# Mutating a minibinder against an HTH merR-type domain-containing protein

The target is an HTH merR-type domain-containing protein from Actinomycetes.

Target sequence: MRISEVSAQTGIAPRLLRYYEEQGLLVPDRNSSGYRDYTATDAEVARRIRQLLDAGLSTAAIRTVLPCLTERAGRLAPICEETIADLKREQVRIEKSIQALTVSRNAIAGVISAGAPGRTSSQSGATG

Starting binder, the first parent sequence: SREDDNRYYRRHLGFYAKELRKARAAGDREKFEEVVKLFRHLKRQNEGSDDEEIQRLIREADEAAR

Co-folded model of the target and the binder:
């Protein structure tokens, strides 16, 4: 498959497919004319990369786990304990980011409340 | 670097023979076939490698996939 065909099949823009290659996540073959020649497996891998990016993994983390992720019953599954451990580390990182963003959201909400005219309720605003 | 890439490939290629033997012993054909696909995909990226450990790991996984 050429890049336009893989893009149509996966819904992934050609510039993103090139980005995945630049990041070492997707390594398509080249034909005799030097054009990229994507396989059906390359298309499956591209969809997995997109799914993992949407889940909030960095490209470095995806590169670490991607060779050991398979699909079972329509969902991604790790093939080994080491990949489970890598994913657990990513889960911890994401949990810490959620906590930091919660602090930031609460700080901004406090600033907004301090500037809102006609609002004087400190603790009852969340119930009303 | 080339050595950083070789470390990456040794790590991942090192899993496949074991996982293929486990899937075969468990009679899990779906997992076995998926691991073969993962292995062949990574093997293709390393067919020109002069790293002896990478070539050994490929041979072990090839044997387990038979």
């Amino acid at each position: 498959m050429r890049i336009s065909e893989v893009s149509a099949q996966t819904g992934i823009a050609p510039r993103l497919l090139r980005y995945y290659e630049e990041q070492g996540l997707l390594v398509p073959d080249r034909n005799s004319s030097g054009y990229r020649d994507y396989t059906a497996t390359d298309a499956e891998v591209a969809r997995r990369i997109r799914q993992l990016l949407d889940a909030g993994l960095s490209t470095a983390a995806i590169r670490t786990v991607l060779p050991c992720l398979t699909e079972r019953a329509g969902r991604l599954a790790p093939i080994c304990e080491e990949t489970i451990a890598d994913l657990k580390r990513e889960q911890v990182r994401i949990e810490k980011s959620i906590q930091a963003l919660t602090v930031s959201r609460n700080a901004i909400a406090g600033v907004i409340s301090a500037g809102a005219p006609g609002r004087t309720s400190s603790q009852s605003g969340a119930t009303g | 670097s080339r050595e950083d890439d070789n470390r990456y490939y040794r790590r991942h290629l090192g899993f496949y023979a074991k996982e293929l033997r486990k899937a075969r012993a468990a009679g899990d054909r779906e997992k076995f076939e998926e691991v073969v696909k993962l292995f062949r995909h990574l093997k293709r990226q390393n067919e020109g490698s002069d790293d002896e450990e990478i070539q050994r790991l490929i041979r072990e996984a090839d044997e387990a996939a038979r």

Every structure and binding outcome here is a computed prediction, not a measurement.

## Histidine 12 to arginine, glutamate 34 to glycine

The binder's His12, in helix 1, hydrogen-bonds to the target's Thr64 backbone and touches Pro67. Its Glu34, in helix 2, hydrogen-bonds to target Thr70. Is this variant worth synthesizing for tighter binding?

No, predicted binding is far worse, with no reliable pose. Arginine may fit poorly, or glycine may loosen the helix.

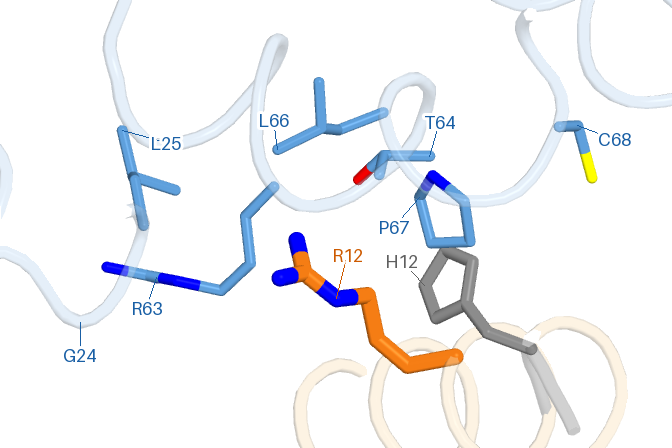
Histidine 12 to arginine near Thr64 and Pro67, with the old side chain gray, the new one orange and target residues blue. Here and below, any dashes link polar atoms that lie close in one sampled model; a bond that most other predictions lack is treated as absent in the text.

## Glutamine 45 to aspartate

Gln45, in binder helix 2, rests against target Val27. With aspartate as the only difference, would binding stay the same?

No, it is predicted to fall sharply, and the pose becomes uncertain. A short, charged side chain probably suits the greasy valine poorly.

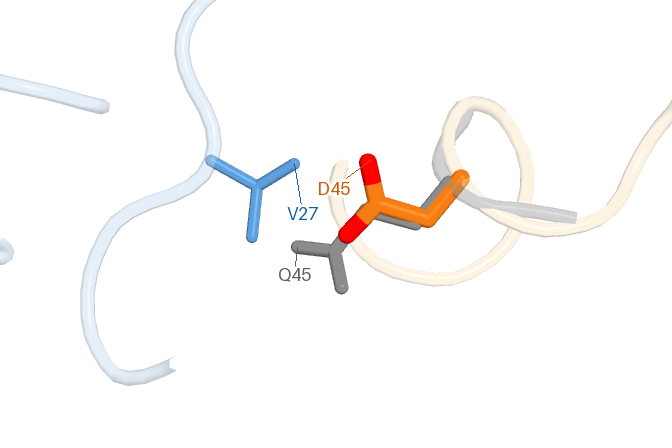
Glutamine 45 to aspartate near target Val27, overlaid on the parent's pose.

## Histidines 12 and 41 to phenylalanine

The binder's His12 meets target Thr64 and Pro67, while its His41 meets Thr41 and Val45. Do two phenylalanines undermine the parent sequence?

No, predicted binding keeps pace, and the parent stays. Phe12 loses the backbone hydrogen bond but adds target Cys68, and Phe41 touches Leu26 and Val45. Gains and losses may cancel.

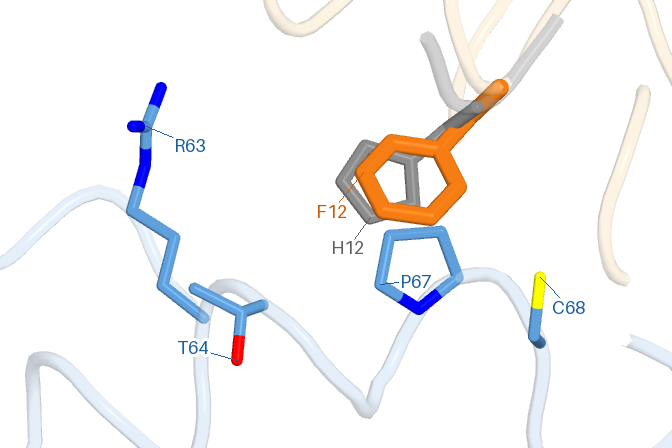
Histidine 12 to phenylalanine beside target Thr64, Pro67 and Cys68.

## Glutamate 19 to serine

Glu19, in binder helix 1, lies against the target's loop residues Ile79 and Cys80. Does serine outperform it?

No, it is predicted to underperform. Ser19 only grazes Ile79, suggesting that it is too short to cover this loop.

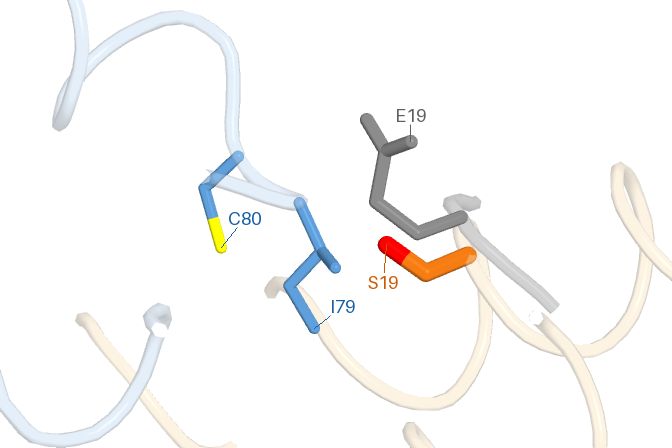
Glutamate 19 to serine beside target Ile79 and Cys80.

## Tyrosine 8 to aspartate, lysine 37 to asparagine

Binder Tyr8 covers target Arg63 and Pro67 and hydrogen-bonds to the Arg63 backbone. Lys37 forms a salt bridge with target Glu44. Is this variant worth making?

No, expected binding is far weaker, without a dependable pose. Losing the ring, the bridge or both could be responsible.

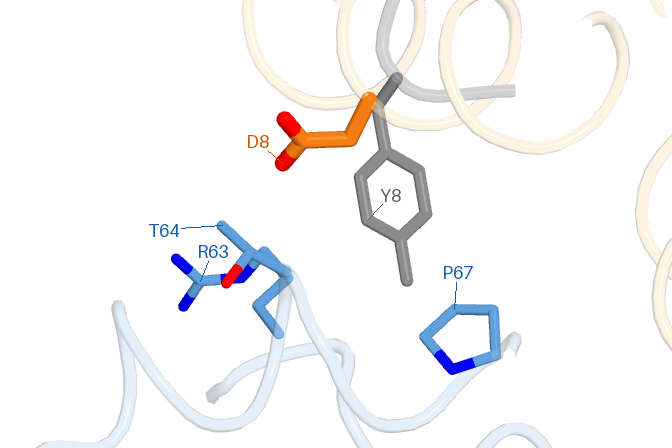
Tyrosine 8 to aspartate near target Arg63 and Pro67.

## Leucine 38 to alanine

Leu38, in binder helix 2, contacts the target from Pro67 through Thr70, plus Ile79. Would alanine alone leave binding unchanged?

No, predicted binding increases, and this becomes the parent sequence. Ala38 just brushes Pro67 and Ile79, while binder Glu19 gains a hydrogen bond to the target's Glu81 backbone. Less bulk may let the binder's other large side chains settle better.

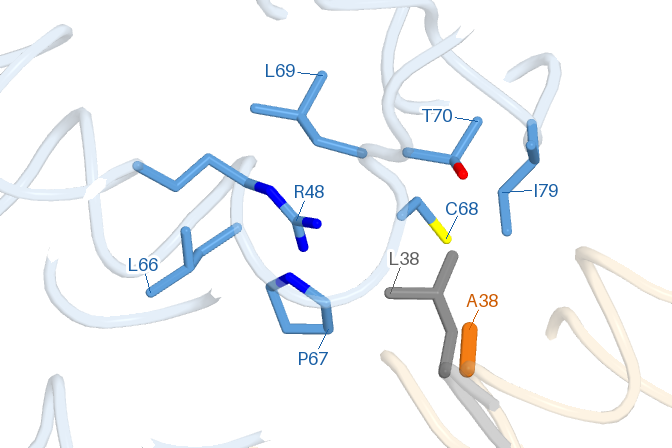
Leucine 38 to alanine facing target Pro67 through Thr70 and Ile79.

## Tyrosine 16 to histidine, glutamine 45 to glutamate

The binder's Tyr16 hydrogen-bonds to the target's Pro67 backbone, and Gln45 touches target Val27. Do these mutations undermine the parent sequence?

Yes, severely: predicted binding drops and no clear pose emerges. A charge beside Val27 may be costly, though His16 could also contribute.

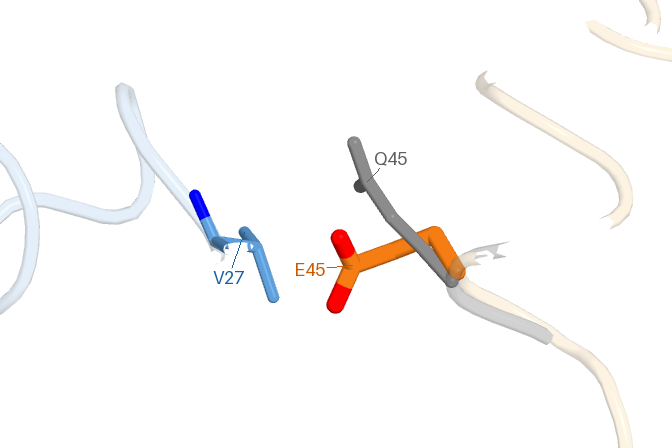
Glutamine 45 to glutamate near target Val27, overlaid on the parent's pose.

## Lysine 18 to tyrosine, lysine 22 to glycine

In binder helix 1, Lys18 and Lys22 form salt bridges with target Glu82 and Glu81, respectively. Does this variant outperform its parent?

No, modelled binding is far worse. The pose changes and neither new residue keeps a steady contact, so the bridges may help position the helix.

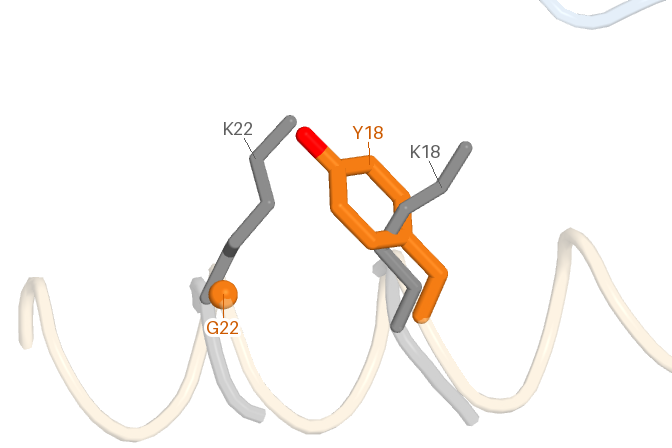
Lysine 18 to tyrosine and lysine 22 to glycine, with the parent overlaid on the new pose.

## Glutamate 19 to aspartate

Binder Glu19 touches target Cys80 and hydrogen-bonds to the Glu81 backbone, despite nearby negative charges. Is the aspartate variant worth synthesizing?

No, it is predicted to bind far worse. The binder sits differently, and Asp19 holds no lasting contact. Since the charge is unchanged, lost reach is a likely cause.

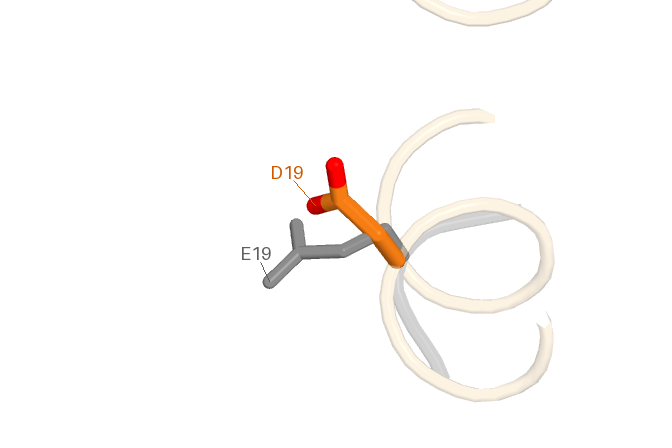
Glutamate 19 to aspartate, with the parent overlaid on the new pose.

## Lysine 37 to glutamine, glutamine 45 to methionine

The binder's Lys37 pairs with target Glu44, and its Gln45 meets Val27. Would binding hold steady with both replaced?

No, computed binding falls steeply, leaving the pose unresolved. Methionine should tolerate a valine neighbor, so the lost bridge may matter, but neither mutation is tested alone.

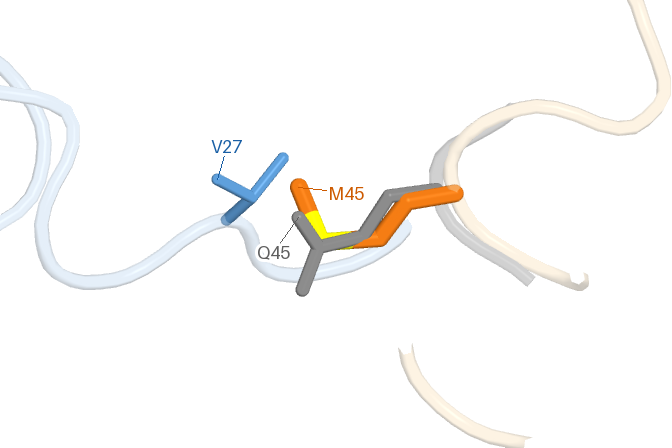
Glutamine 45 to methionine near target Val27, overlaid on the parent's pose.

## Aspartate 5 to glutamate

Asp5, early in binder helix 1, forms a salt bridge with target Arg63. Does glutamate undermine the parent sequence?

Yes, predicted binding is much weaker, with no trustworthy pose. The bridge may depend on side-chain length as well as charge.

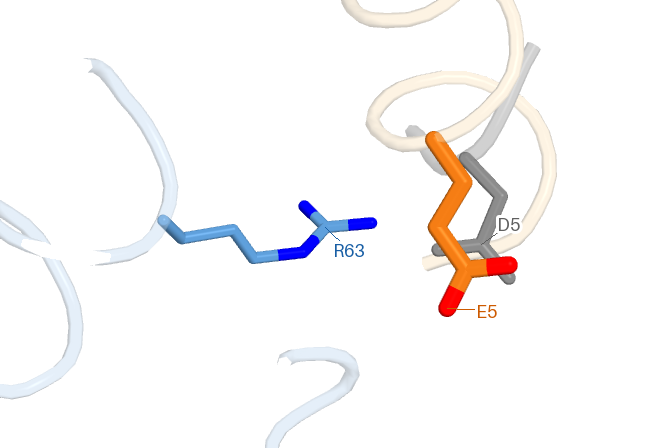
Aspartate 5 to glutamate near target Arg63, overlaid on the parent's pose.

## Lysine 31 to isoleucine, histidine 41 to tyrosine

In binder helix 2, Lys31 leans on target Ile79, and His41 on target Thr41 and Val45. Does this variant beat its parent?

No, it is predicted to fall far behind. Ile31 touches target Arg72 instead, while Tyr41 keeps both neighbors and hydrogen-bonds to target Asp42. Leaving Ile79 may cost more than that bond returns.

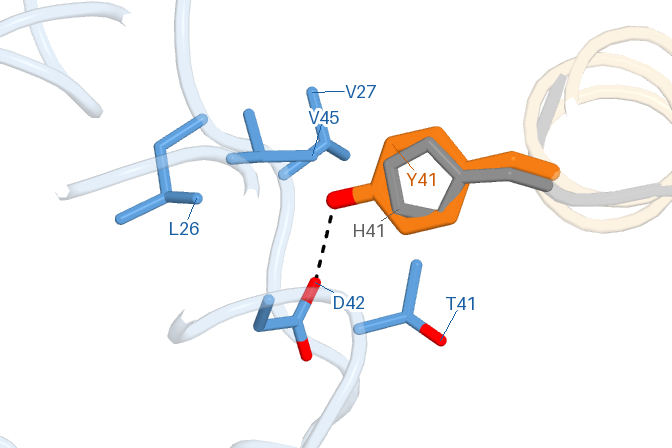
Histidine 41 to tyrosine beside target Thr41, Asp42 and Val45.

## Phenylalanine 15 to lysine, tyrosine 16 to leucine

In binder helix 1, Phe15 covers target Cys68, Cys80 and Glu82, and Tyr16 hydrogen-bonds to the target's Pro67 backbone. Is this variant worth making?

Yes, predicted binding improves, and it becomes the parent sequence. Lys15 touches Cys68 and Glu82, Leu16 only skims the target, and binder Arg11 loses its bridge to target Asp86. These contacts do not explain the gain.

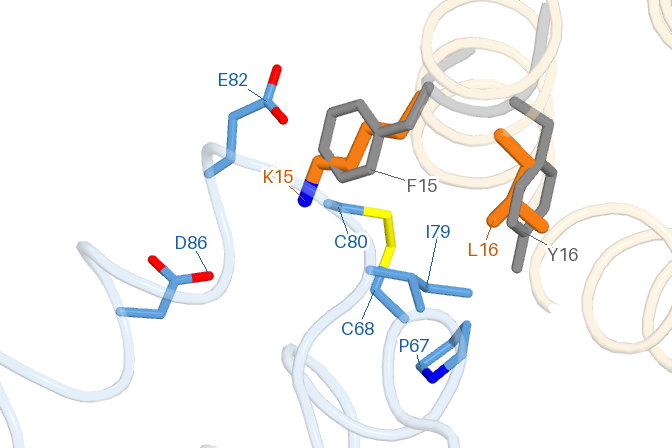
Phenylalanine 15 to lysine and tyrosine 16 to leucine near target Pro67, Cys68, Cys80 and Glu82.

## Aspartate 5 to threonine, glutamate 34 to lysine

The binder's Asp5 and Glu34 pair with target Arg63 and Arg72, respectively. Would binding remain the same after these mutations?

No, it is expected to decrease greatly, and no convincing pose remains. Both acids are gone, and Lys34 may repel Arg72.

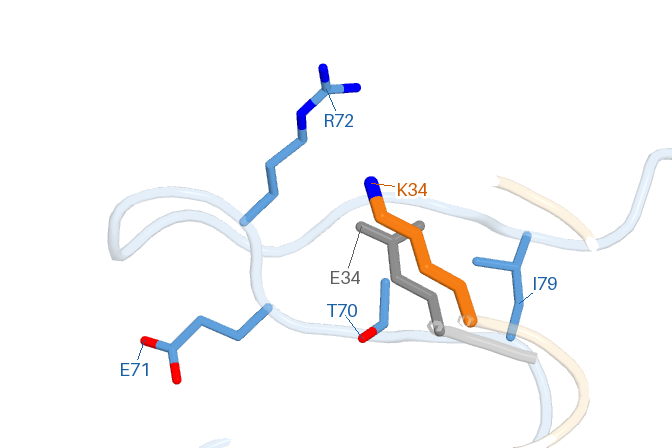
Glutamate 34 to lysine near target Thr70 and Arg72.

## Arginine 11 to glycine, glutamate 19 to histidine

Binder Arg11 now has no steady partner, while Glu19 contacts target Ile79, Cys80 and the Glu81 backbone. Do these mutations undermine the parent sequence?

Yes, predicted binding weakens. His19 hydrogen-bonds to target Glu81 and Glu82 but leaves Ile79. That loss may matter, or Gly11, also without a partner, may destabilize the helix.

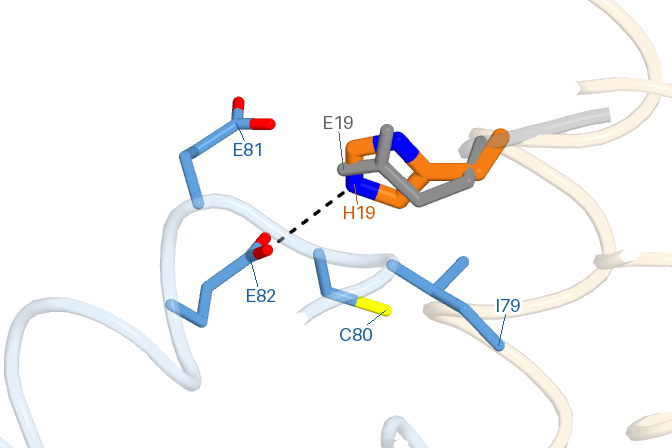
Glutamate 19 to histidine beside target Ile79 through Glu82.

## Leucine 16 to isoleucine, lysine 22 to arginine

The binder's Leu16 lightly touches target Pro67, Cys68, Ile79 and Cys80, and its Lys22 pairs with Glu81. Does this variant outperform its parent?

No, modelled binding is worse, although both positions keep their contacts. Binder Lys37 now lies near target Arg48, which could add repulsion, but the cause is unclear.

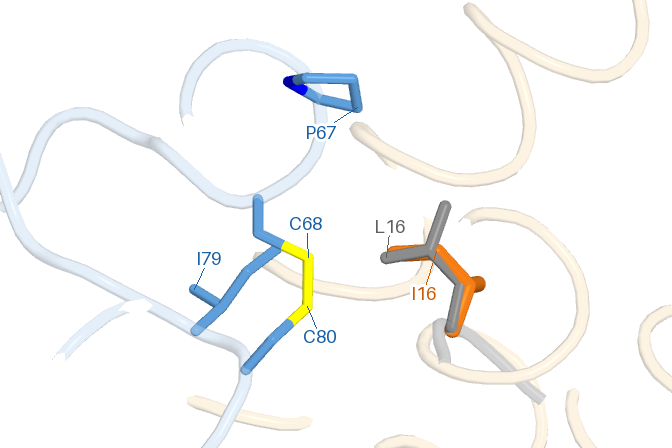
Leucine 16 to isoleucine near target Pro67, Cys68, Ile79 and Cys80.

## Histidine 12 to phenylalanine

Binder His12 now rests on target Thr64 and Pro67. Is phenylalanine alone worth synthesizing?

Probably not, as predicted binding looks unchanged, and the parent stays. Phe12 keeps both contacts and adds Cys68, suggesting that either flat ring serves.

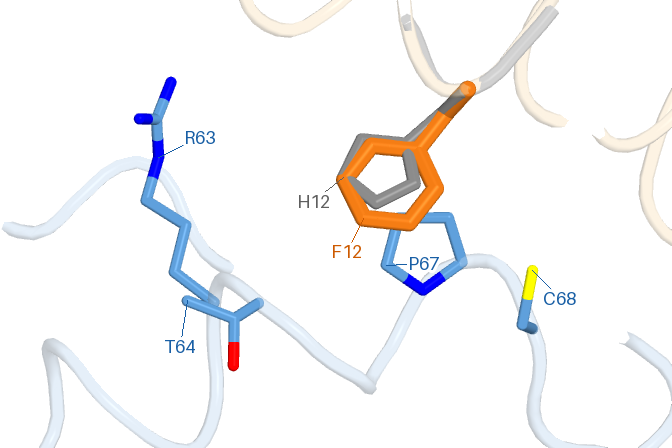
Histidine 12 to phenylalanine near target Thr64, Pro67 and Cys68.

## Alanine 38 to leucine

Binder Ala38 makes glancing contact with target Pro67 and Ile79. Would binding stay the same with leucine back?

Yes, the prediction is about level, so alanine stays. Leu38 reaches target Cys68, Leu69 and Ile79, but binder Glu19 loses its backbone hydrogen bond. Alanine's earlier advantage apparently depends on what occupies binder positions 15 and 16.

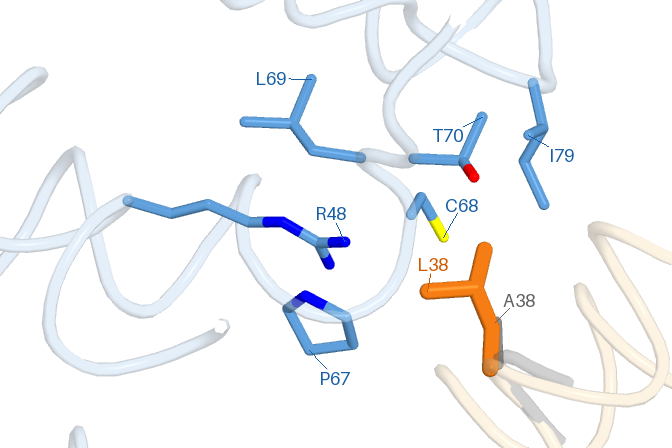
Alanine 38 to leucine facing target Cys68, Leu69 and Ile79.

## Lysine 15 to tryptophan, glutamate 30 to lysine

Binder Lys15 touches target Cys68 and Glu82, while Glu30, in binder helix 2, has no steady contact. Do these mutations undermine the parent sequence?

No, they build on its predicted binding, and both are kept. Trp15 adds target Cys80, and binder Leu16 settles against Cys68 and Cys80. Lys30 finds no steady partner, so the broad ring is a plausible cause, though no variant isolates it.

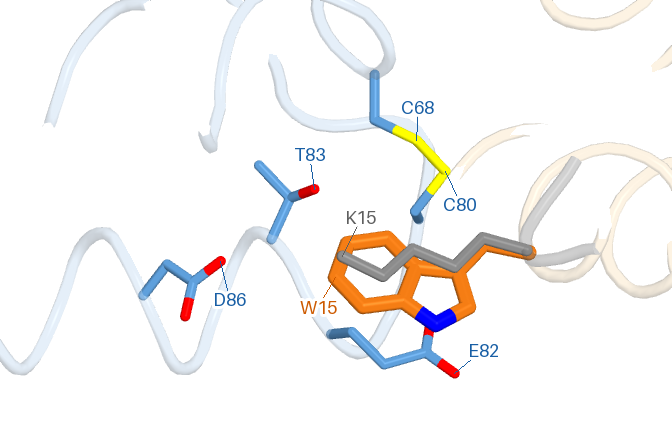
Lysine 15 to tryptophan beside target Cys68, Cys80 and Glu82.

## What this target wants from a binder

The best design carries Trp15, Leu16, Lys30 and Ala38. Its interface is confidently modelled, and it is predicted to bind far better than the start.

Final sequence: SREDDNRYYRRHLGWLAKELRKARAAGDRKKFEEVVKAFRHLKRQNEGSDDEEIQRLIREADEAAR

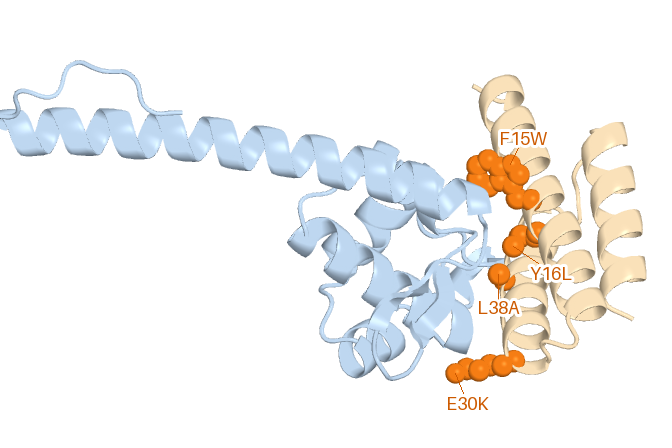
The final complex, with the target pale blue, the binder pale orange and side chains that differ from the start as orange spheres.

The predictions favor covering the target's loops around Pro67, Cys68, Ile79 and Cys80 with rings and nonpolar side chains. On the binder, that means Tyr8, histidine or phenylalanine at 12, and Trp15 beside Leu16. Position 38 takes alanine, with leucine tolerated in some contexts. Glutamate's reach suits position 19, and every variant replacing Gln45 fares far worse.

Around this center, the favored designs match charges: binder Asp5 and Glu34 face target Arg63 and Arg72, while binder Lys18, Lys22 and Lys37 face target Glu82, Glu81 and Glu44. Much of this evidence comes from paired mutations, so individual contributions remain uncertain.

The predictions argue against removing those charges, shortening Glu19, lengthening Asp5 or placing an acid beside target Val27.